# Mutating a minibinder against an S24/S26 family peptidase

The target was an S24/S26 family peptidase from a Bacteroidales bacterium.

Target sequence: MKTGRIVLPNAVMLGQVSEFLREGHSVVIMTKGQSMSPFIRGERDSVELVRQQQVEVGDIVLAQLTPGHYVLHRVNAISGDSLRLKGDGNLDGTELCSIQDVCGTAIAIIRPGDKRIDCLAPRWKRRFRRWTAAPRIVRRIFLGFYRRLKFL

Starting binder sequence: MSEAAKELFKRLRRALDELAKEEGIDRKDVRLLIIIWEDEDGDDPYIFSVKAKAKKGNPKFNKKMAEAFQKILEEFFKKHPELVKKAKKKKKK

Folding the sequences together gives this model.
């Protein structure tokens, strides 16, 4: 007998993900949207999250910006307990939150065919830092090419 | 968050904690897979799948978890059919 699908609001589901992370489990979620292009393609890629006590510039985090409003974005800057987050596919938009708002940090991007990208590997950490530091014009050029190649 | 959803995940957590303890598996060595799927015609997301597996290959634990989660989800479906949609036939082309 085929199982049914459970109908829950996105905020409720991500709240449960946050609780599993707080309990010490690893959680894999399928991503949505294109705000983390080019590194994460929504509805294709999943991300494995863990709760870590420390975050670094360049980390991908799941954060609750306000009650029920979650983002999966990259840490762009850290000042004390304050974080500035930015989606990889965003030219200008950023978000502010506290370290306490972080639910989890990505340790892997999982692509179709069980292809696993280790976010903690030195080469990927370097790529993440380079993207984080990239000037707006560089982001615009790469994102433009990425979007054209995706459709070709 | 609905009270039914809270109860569902509370039961899933209890089953996970009990089986992980029984099999001697640390919480950090358990991976949950939670997939969100939008209805083909709907605006609201919904859970497509909830699974829990050991990171370090453990067929016994994985089988017990799958059976426990399946039972809990089936009971939830029977008790709350208004909160569960059956998968629609996928349109061809």
């Amino acid at each position: 007998m085929k199982t049914g699908r459970i109908v829950l609001p996105n905020a409720v589901m991500l709240g449960q993900v946050s609780e599993f992370l707080r309990e010490g489990h690893s959680v894999v979620i399928m991503t949505k949207g294109q705000s983390m292009s080019p590194f994460i393609r929504g509805e294709r890629d999943s991300v494995e999250l863990v709760r870590q006590q420390q975050v670094e510039v360049g980390d991908i985090v799941l954060a609750q910006l306000t009650p029920g409003h979650y983002v999966l974005h990259r840490v762009n800057a850290i000042s004390g307990d304050s974080l500035r987050l930015k989606g990889d596919g965003n030219l200008d938009g950023t978000e502010l939150c506290s370290i306490q708002d972080v639910c989890g940090t990505a340790i892997a991007i999982i692509r179709p065919g069980d292809k696993r990208i280790d976010c903690l590997a030195p080469r990927w950490k370097r790529r993440f830092r380079r993207w984080t530091a990239a000037p707006r014009i560089v982001r615009r050029i790469f994102l433009g090419f990425y979007r054209r190649l995706k459709f070709l | 968050m609905s009270e039914a959803a809270k109860e569902l995940f509370k039961r899933l957590r209890r089953a996970l904690d009990e089986l992980a303890k029984e099999e001697g598996i640390d919480r950090k060595d358990v991976r949950l897979l939670i997939i969100i799927w939008e209805d083909e015609d709907g605006d609201d997301p919904y859970i497509f799948s909830v699974k829990a597996k050991a990171k370090k290959g453990n067929p016994k634990f994985n089988k017990k978890m799958a059976e426990a989660f399946q039972k809990i989800l089936e009971e939830f479906f029977k008790k709350h059919p208004e909160l569960v949609k059956k998968a629609k036939k996928k349109k061809k082309k």

All structures and effects on binding described here were computed, not measured.

## The binder's tail and the loop after its first helix

The first mutant changed K to L at position 91, which basically left predicted binding as it was. This position lay in the binder's lysine-rich tail, where neither side chain kept a lasting contact with the target. The starting design remained the running best.

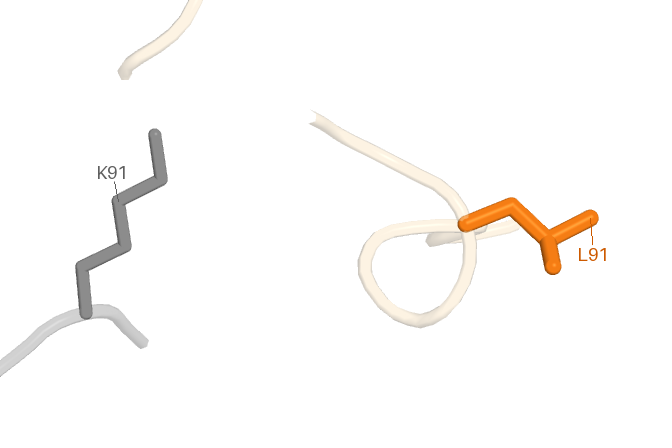
K to L at position 91, with the old binder overlaid on the new pose and no target residue near enough to draw; close-ups show old side chains in gray, new ones in orange and target residues in blue. Throughout, dashed lines are the polar contacts of just the one model drawn; the text goes by what most predictions agree on, which may be fewer bonds.

For K to S at position 88, the predicted change in binding was negligible. This tail position also stayed clear of the target. A hydrogen bond appeared elsewhere, between binder K55 and target S26, but brought no evident benefit, and the mutation was not kept.

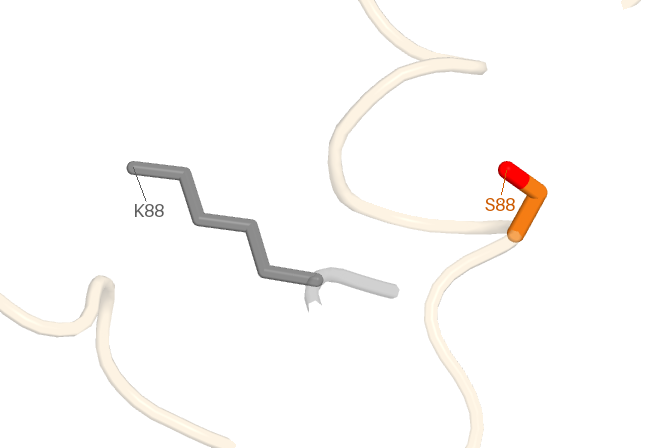
K to S at position 88, with the old binder overlaid on the new pose and no target residue within drawing range.

With R to L at position 27, the mutant's predicted engagement with the target faded sharply. From its loop, binder R27 had lain against target E23, G24 and H25, hydrogen-bonding to the backbone of E23 while its own backbone bonded to H25. The mutant could not be placed reliably on the target and was discarded. Leucine has no polar tip, so it probably could not secure the loop as arginine had.

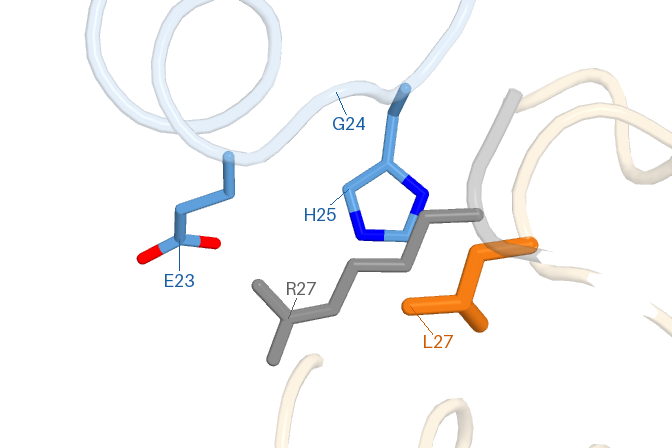
R to L at position 27, shown with target E23, G24 and H25.

When K to Q at position 93 was introduced, binding was predicted to stay about the same. The binder's last residue had no stable partner on the target in either form, and the running best stood.

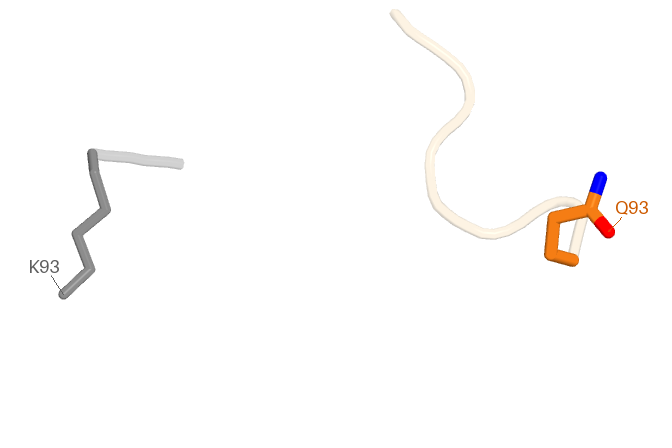
K to Q at position 93, with the old binder overlaid on the new pose and no target residue close enough to appear.

## Along the binder's first helix and first strand

Changing V to E at position 30 was predicted to be unfavorable for binding. V30, in the binder's first strand, had formed a backbone hydrogen bond with target S26, whereas E30 held no persistent contact. Nearby, binder R27 lost its bond to target H25, and binder R31 no longer nestled against target V28 and E48. Branched side chains such as valine favor an extended backbone, so glutamate may have loosened the strand pairing. V30 was retained.

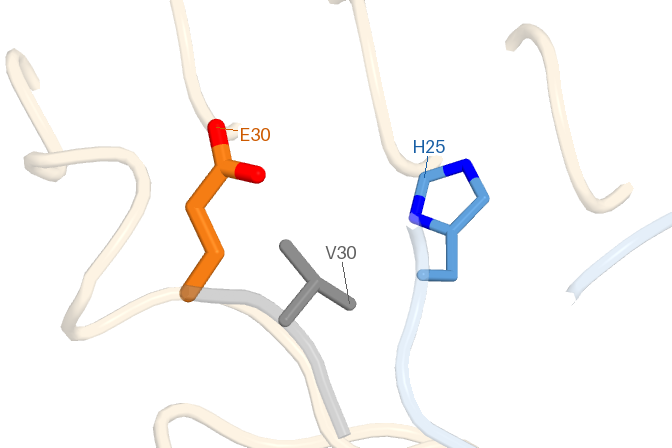
V to E at position 30, shown with target H25.

What R to Y at position 13 did, basically, was reduce predicted binding by a large margin. From the binder's first helix, R13 had hydrogen-bonded to target Q16, rested against F20 and formed a salt bridge with E23. The tyrosine mutant yielded no trustworthy bound arrangement and was dropped. Arginine probably suited this spot because its long stem could cover an aromatic ring while its positive tip met a carboxylate, a combination tyrosine cannot offer.

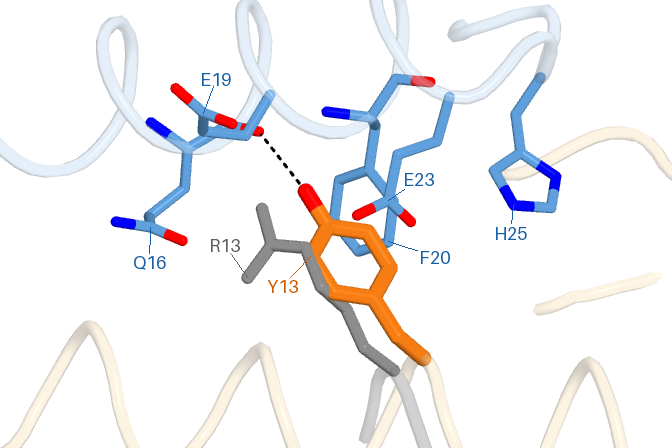
R to Y at position 13, shown with target Q16, E19, F20, E23 and H25.

For R to Y at position 27, the predicted change in binding was a large decrease. Y27 touched only target G24, without arginine's hydrogen bonds to E23 and H25, and the salt bridge between binder E38 and target K32 also disappeared. Together with the leucine mutant, this suggested that bulk was not enough: the site seemed to need a long, flexible, positively charged hydrogen-bond donor. R27 stayed.

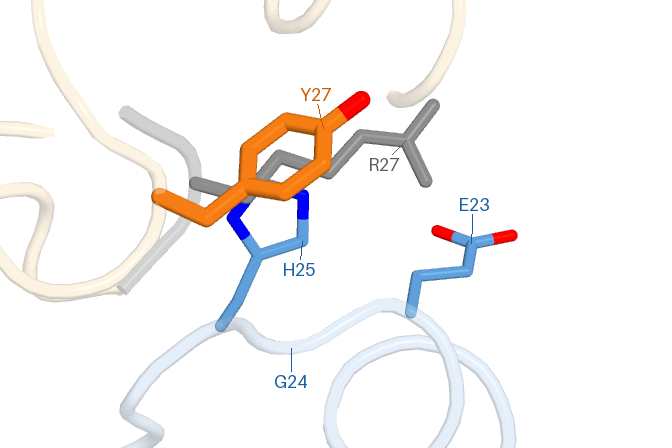
R to Y at position 27, shown with target E23, G24 and H25.

With A to T at position 5, the mutant's engagement with the target was predicted to remain steady. Near the start of the binder's first helix, alanine had touched target L8, and threonine touched V12 instead. One small nonpolar contact apparently replaced another, and the mutation was not carried forward.

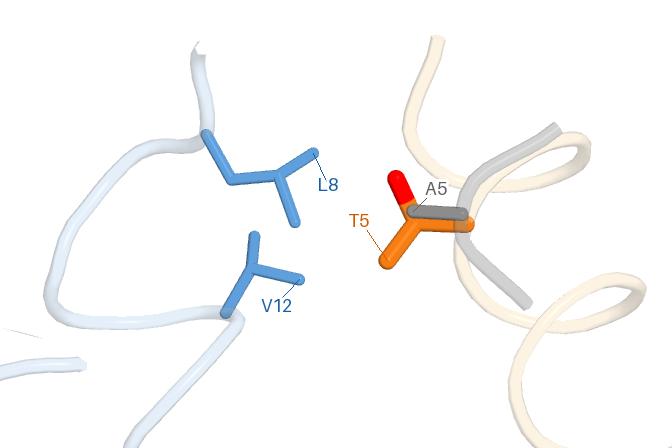
A to T at position 5, shown with target L8 and V12.

When I to V at position 36 was introduced, modelled binding hardly changed. Both residues leaned on target M13 from the binder's first strand, so isoleucine's extra carbon seemed dispensable. The starting design was still the running best.

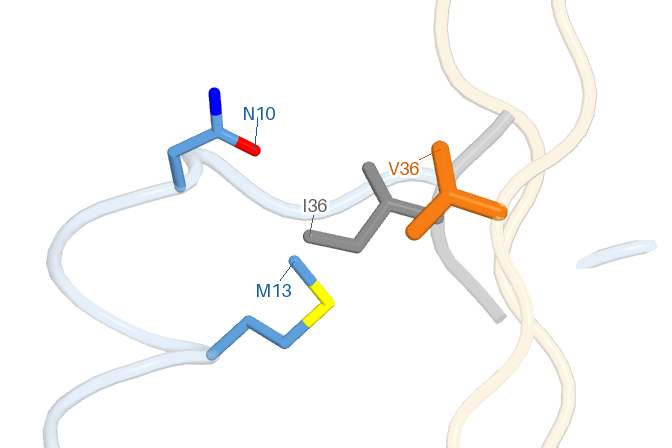
I to V at position 36, shown with target N10 and M13.

Changing K to Y at position 28 was predicted to be strongly unfavorable for binding. Binder K28 had made a backbone hydrogen bond with target G24, while Y28 simply lay against E23 and G24. Binder R27 gained a salt bridge with target E23 but lost its packing against H25, and the bonds from binder V30 to target S26 and from binder E38 to target K32 were gone. The ring may have pushed the loop out of position for strand pairing. The mutation was rejected.

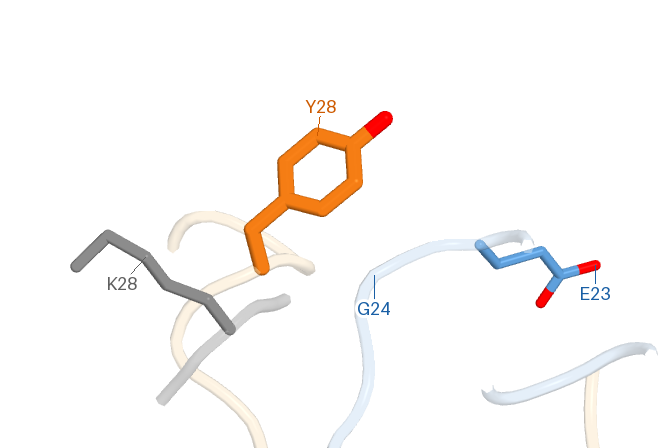
K to Y at position 28, shown with target E23 and G24.

The next mutant combined L to I at position 32 with I to Q at position 36, and what the pair did was boost predicted binding. Binder I32 kept leucine's contacts with target F20, H25 and V27, along with the backbone hydrogen bonds to S26 and V28. Binder Q36 only grazed target M13, M30 and K32, where isoleucine had sat against M13.

These contacts did not explain the gain. Isoleucine's preference for strands may have helped at 32, or a polar residue may have suited 36, but neither mutation was tested alone. Both were carried forward in the new running best.

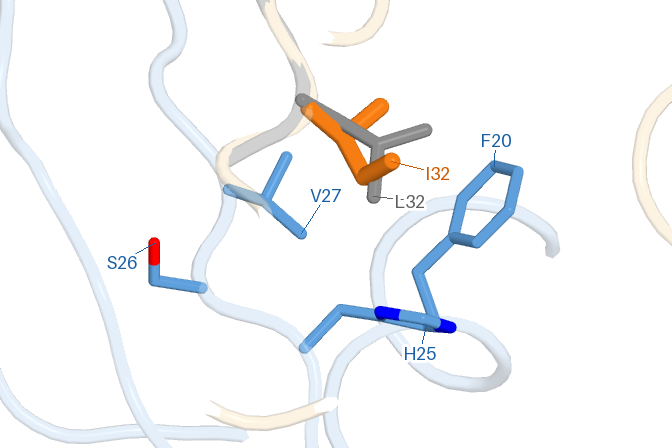
L to I at position 32, shown with target F20, H25, S26 and V27.

## Around the target's N-terminal segment

For F to Y at position 77 together with L to A at position 83, the predicted change in binding was essentially none. In the binder's second helix, F77 had touched target T3 and G4, while Y77 touched G4 and R5 and hydrogen-bonded to the backbone of R5. In the following loop, A83 merely brushed target V7, with which L83 had shared a backbone hydrogen bond. A gain and a loss may have cancelled, or both may have been minor. Neither mutation was kept.

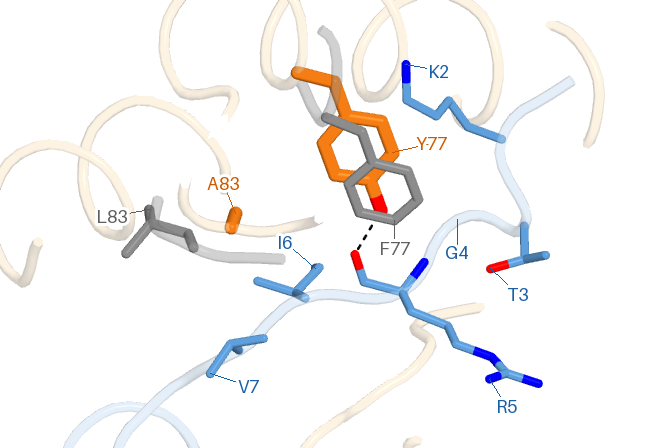
F to Y at position 77 and L to A at position 83, shown with target residues K2 through V7.

With F to V at position 48, predicted engagement with the target held steady. In the binder's second strand, valine preserved phenylalanine's backbone hydrogen bond with target I6 and its contacts with L8 and M13, and it also leaned against I6. A smaller hydrophobic side chain thus seemed sufficient, though no better, and F48 stayed.

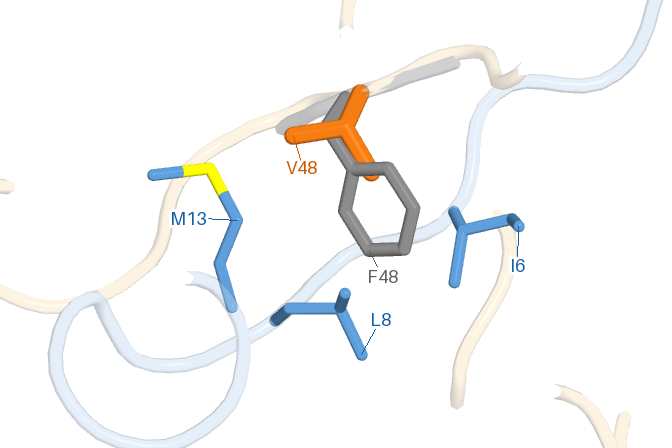
F to V at position 48, shown with target I6, L8 and M13.

When Y to Q at position 46 was introduced, binding was predicted to improve. In the running best, binder Y46 had paired its backbone with target L8, touched N10 and K32, and hydrogen-bonded to K32. Q46 kept the backbone pairing and the N10 contact but exchanged K32 for M13. Nearby, binder D44 settled against target P9 and hydrogen-bonded to the backbone of N10. The slimmer side chain may have let the neighboring loop approach more closely. This mutant became the running best.

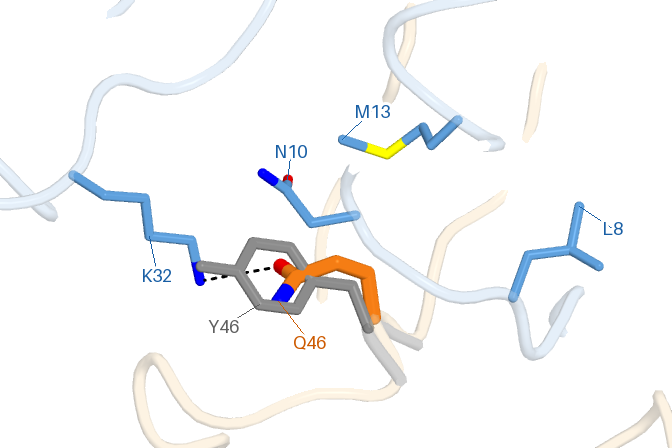
Y to Q at position 46, shown with target L8, N10, M13 and K32.

Changing L to Y at position 83 was predicted to be neutral for binding. Y83 kept the backbone hydrogen bond with target V7 and added contacts with I6 and L8, but binder L73 lost its own contact with I6, among other small shifts. The ring may have redistributed packing more than added to it, and the mutation was not adopted.

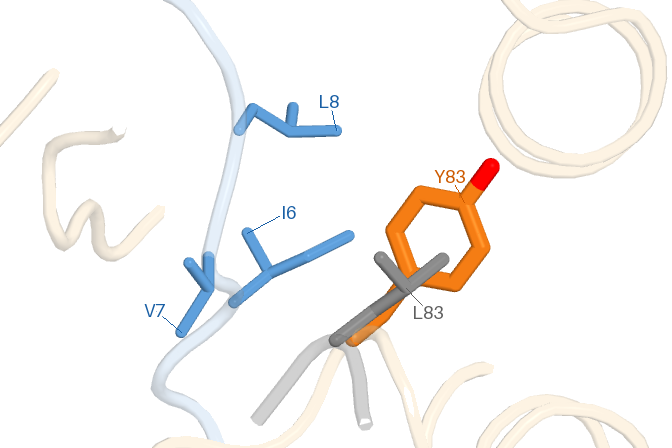
L to Y at position 83, shown with target I6, V7 and L8.

What D to M at position 44 did was reduce predicted binding. The binder's aspartate had sat against target P9 and N10 and bonded to the backbone of N10, whereas methionine found no lasting contact. A short carboxylate is well suited to accepting a hydrogen bond from a backbone amide at the start of a helix, where N10 lay, and methionine probably could not fill that role. D44 was retained.

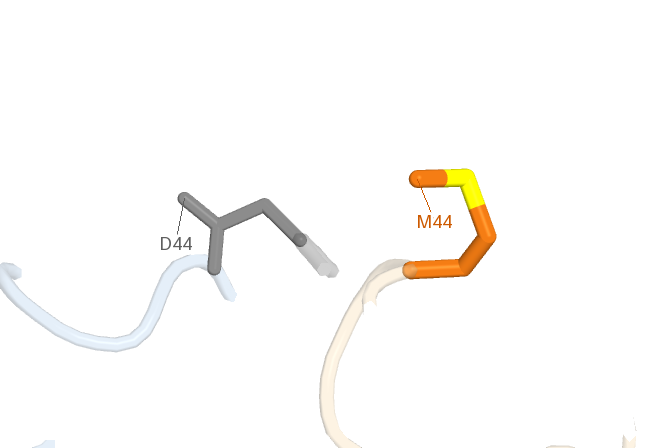
D to M at position 44, with the old binder overlaid on the new pose and no target residue near enough to show.

For I to H at position 47, the predicted change in binding was a decrease. Binder I47 had rested against target R5, but H47 only skimmed T3 and G4, and the binder shifted on the target. Replacing a branched, strand-favoring residue with a polar ring may have unsettled the second strand. The running best was unchanged.

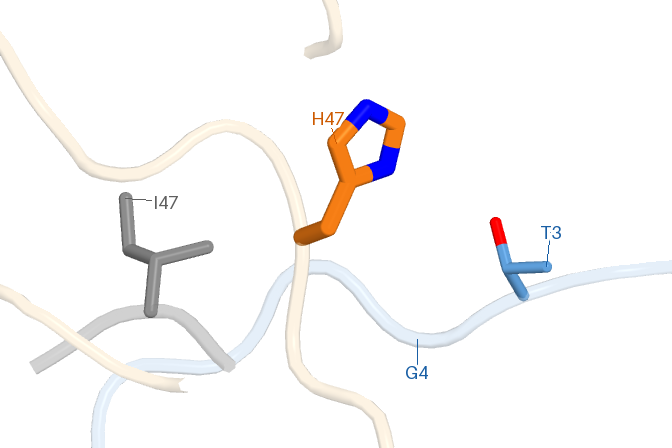
I to H at position 47, shown with target T3 and G4.

## The whole interface

The best design overall carried L to I at position 32, I to Q at position 36 and Y to Q at position 46. It was predicted to bind far better than the starting design, and its interface was modelled with confidence.

Final binder sequence: MSEAAKELFKRLRRALDELAKEEGIDRKDVRILIIQWEDEDGDDPQIFSVKAKAKKGNPKFNKKMAEAFQKILEEFFKKHPELVKKAKKKKKK

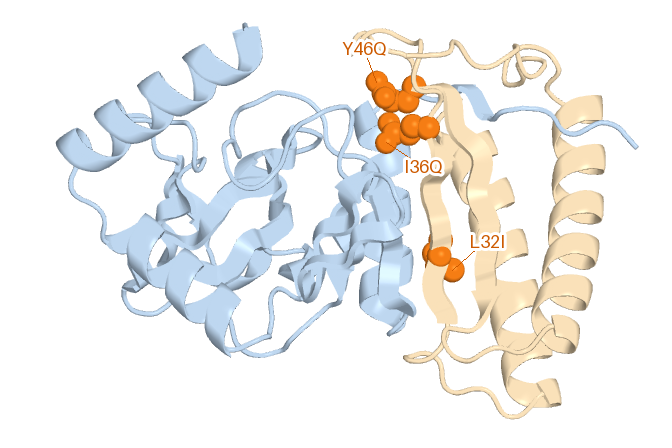
The final complex, with the target in pale blue, the binder in pale orange and the side chains that differ from the start as orange spheres.

The predictions favored a binder that paired its backbone with both the target's S26 to V28 strand and its N-terminal segment. For the former, they favored valine at binder position 30 and a branched hydrophobic residue at 32, facing target F20, H25 and V27, with isoleucine at 32 and glutamine at 36 supported only as a pair. For the latter, they favored aspartate at 44 to meet the backbone of target N10, glutamine at 46, isoleucine at 47 and a hydrophobic residue at 48, against target L8 and M13.

Around target E23, the predictions favored arginine at binder positions 13 and 27 and lysine at 28. Tyrosine at any of these, or leucine at 27, brought the largest predicted losses, and glutamate at 30, methionine at 44 and histidine at 47 were also choices to avoid. The mutations tried at 5, 83 and in the tail made little predicted difference. Overall, the models favored preserving backbone pairing and well-placed polar anchors over adding bulk.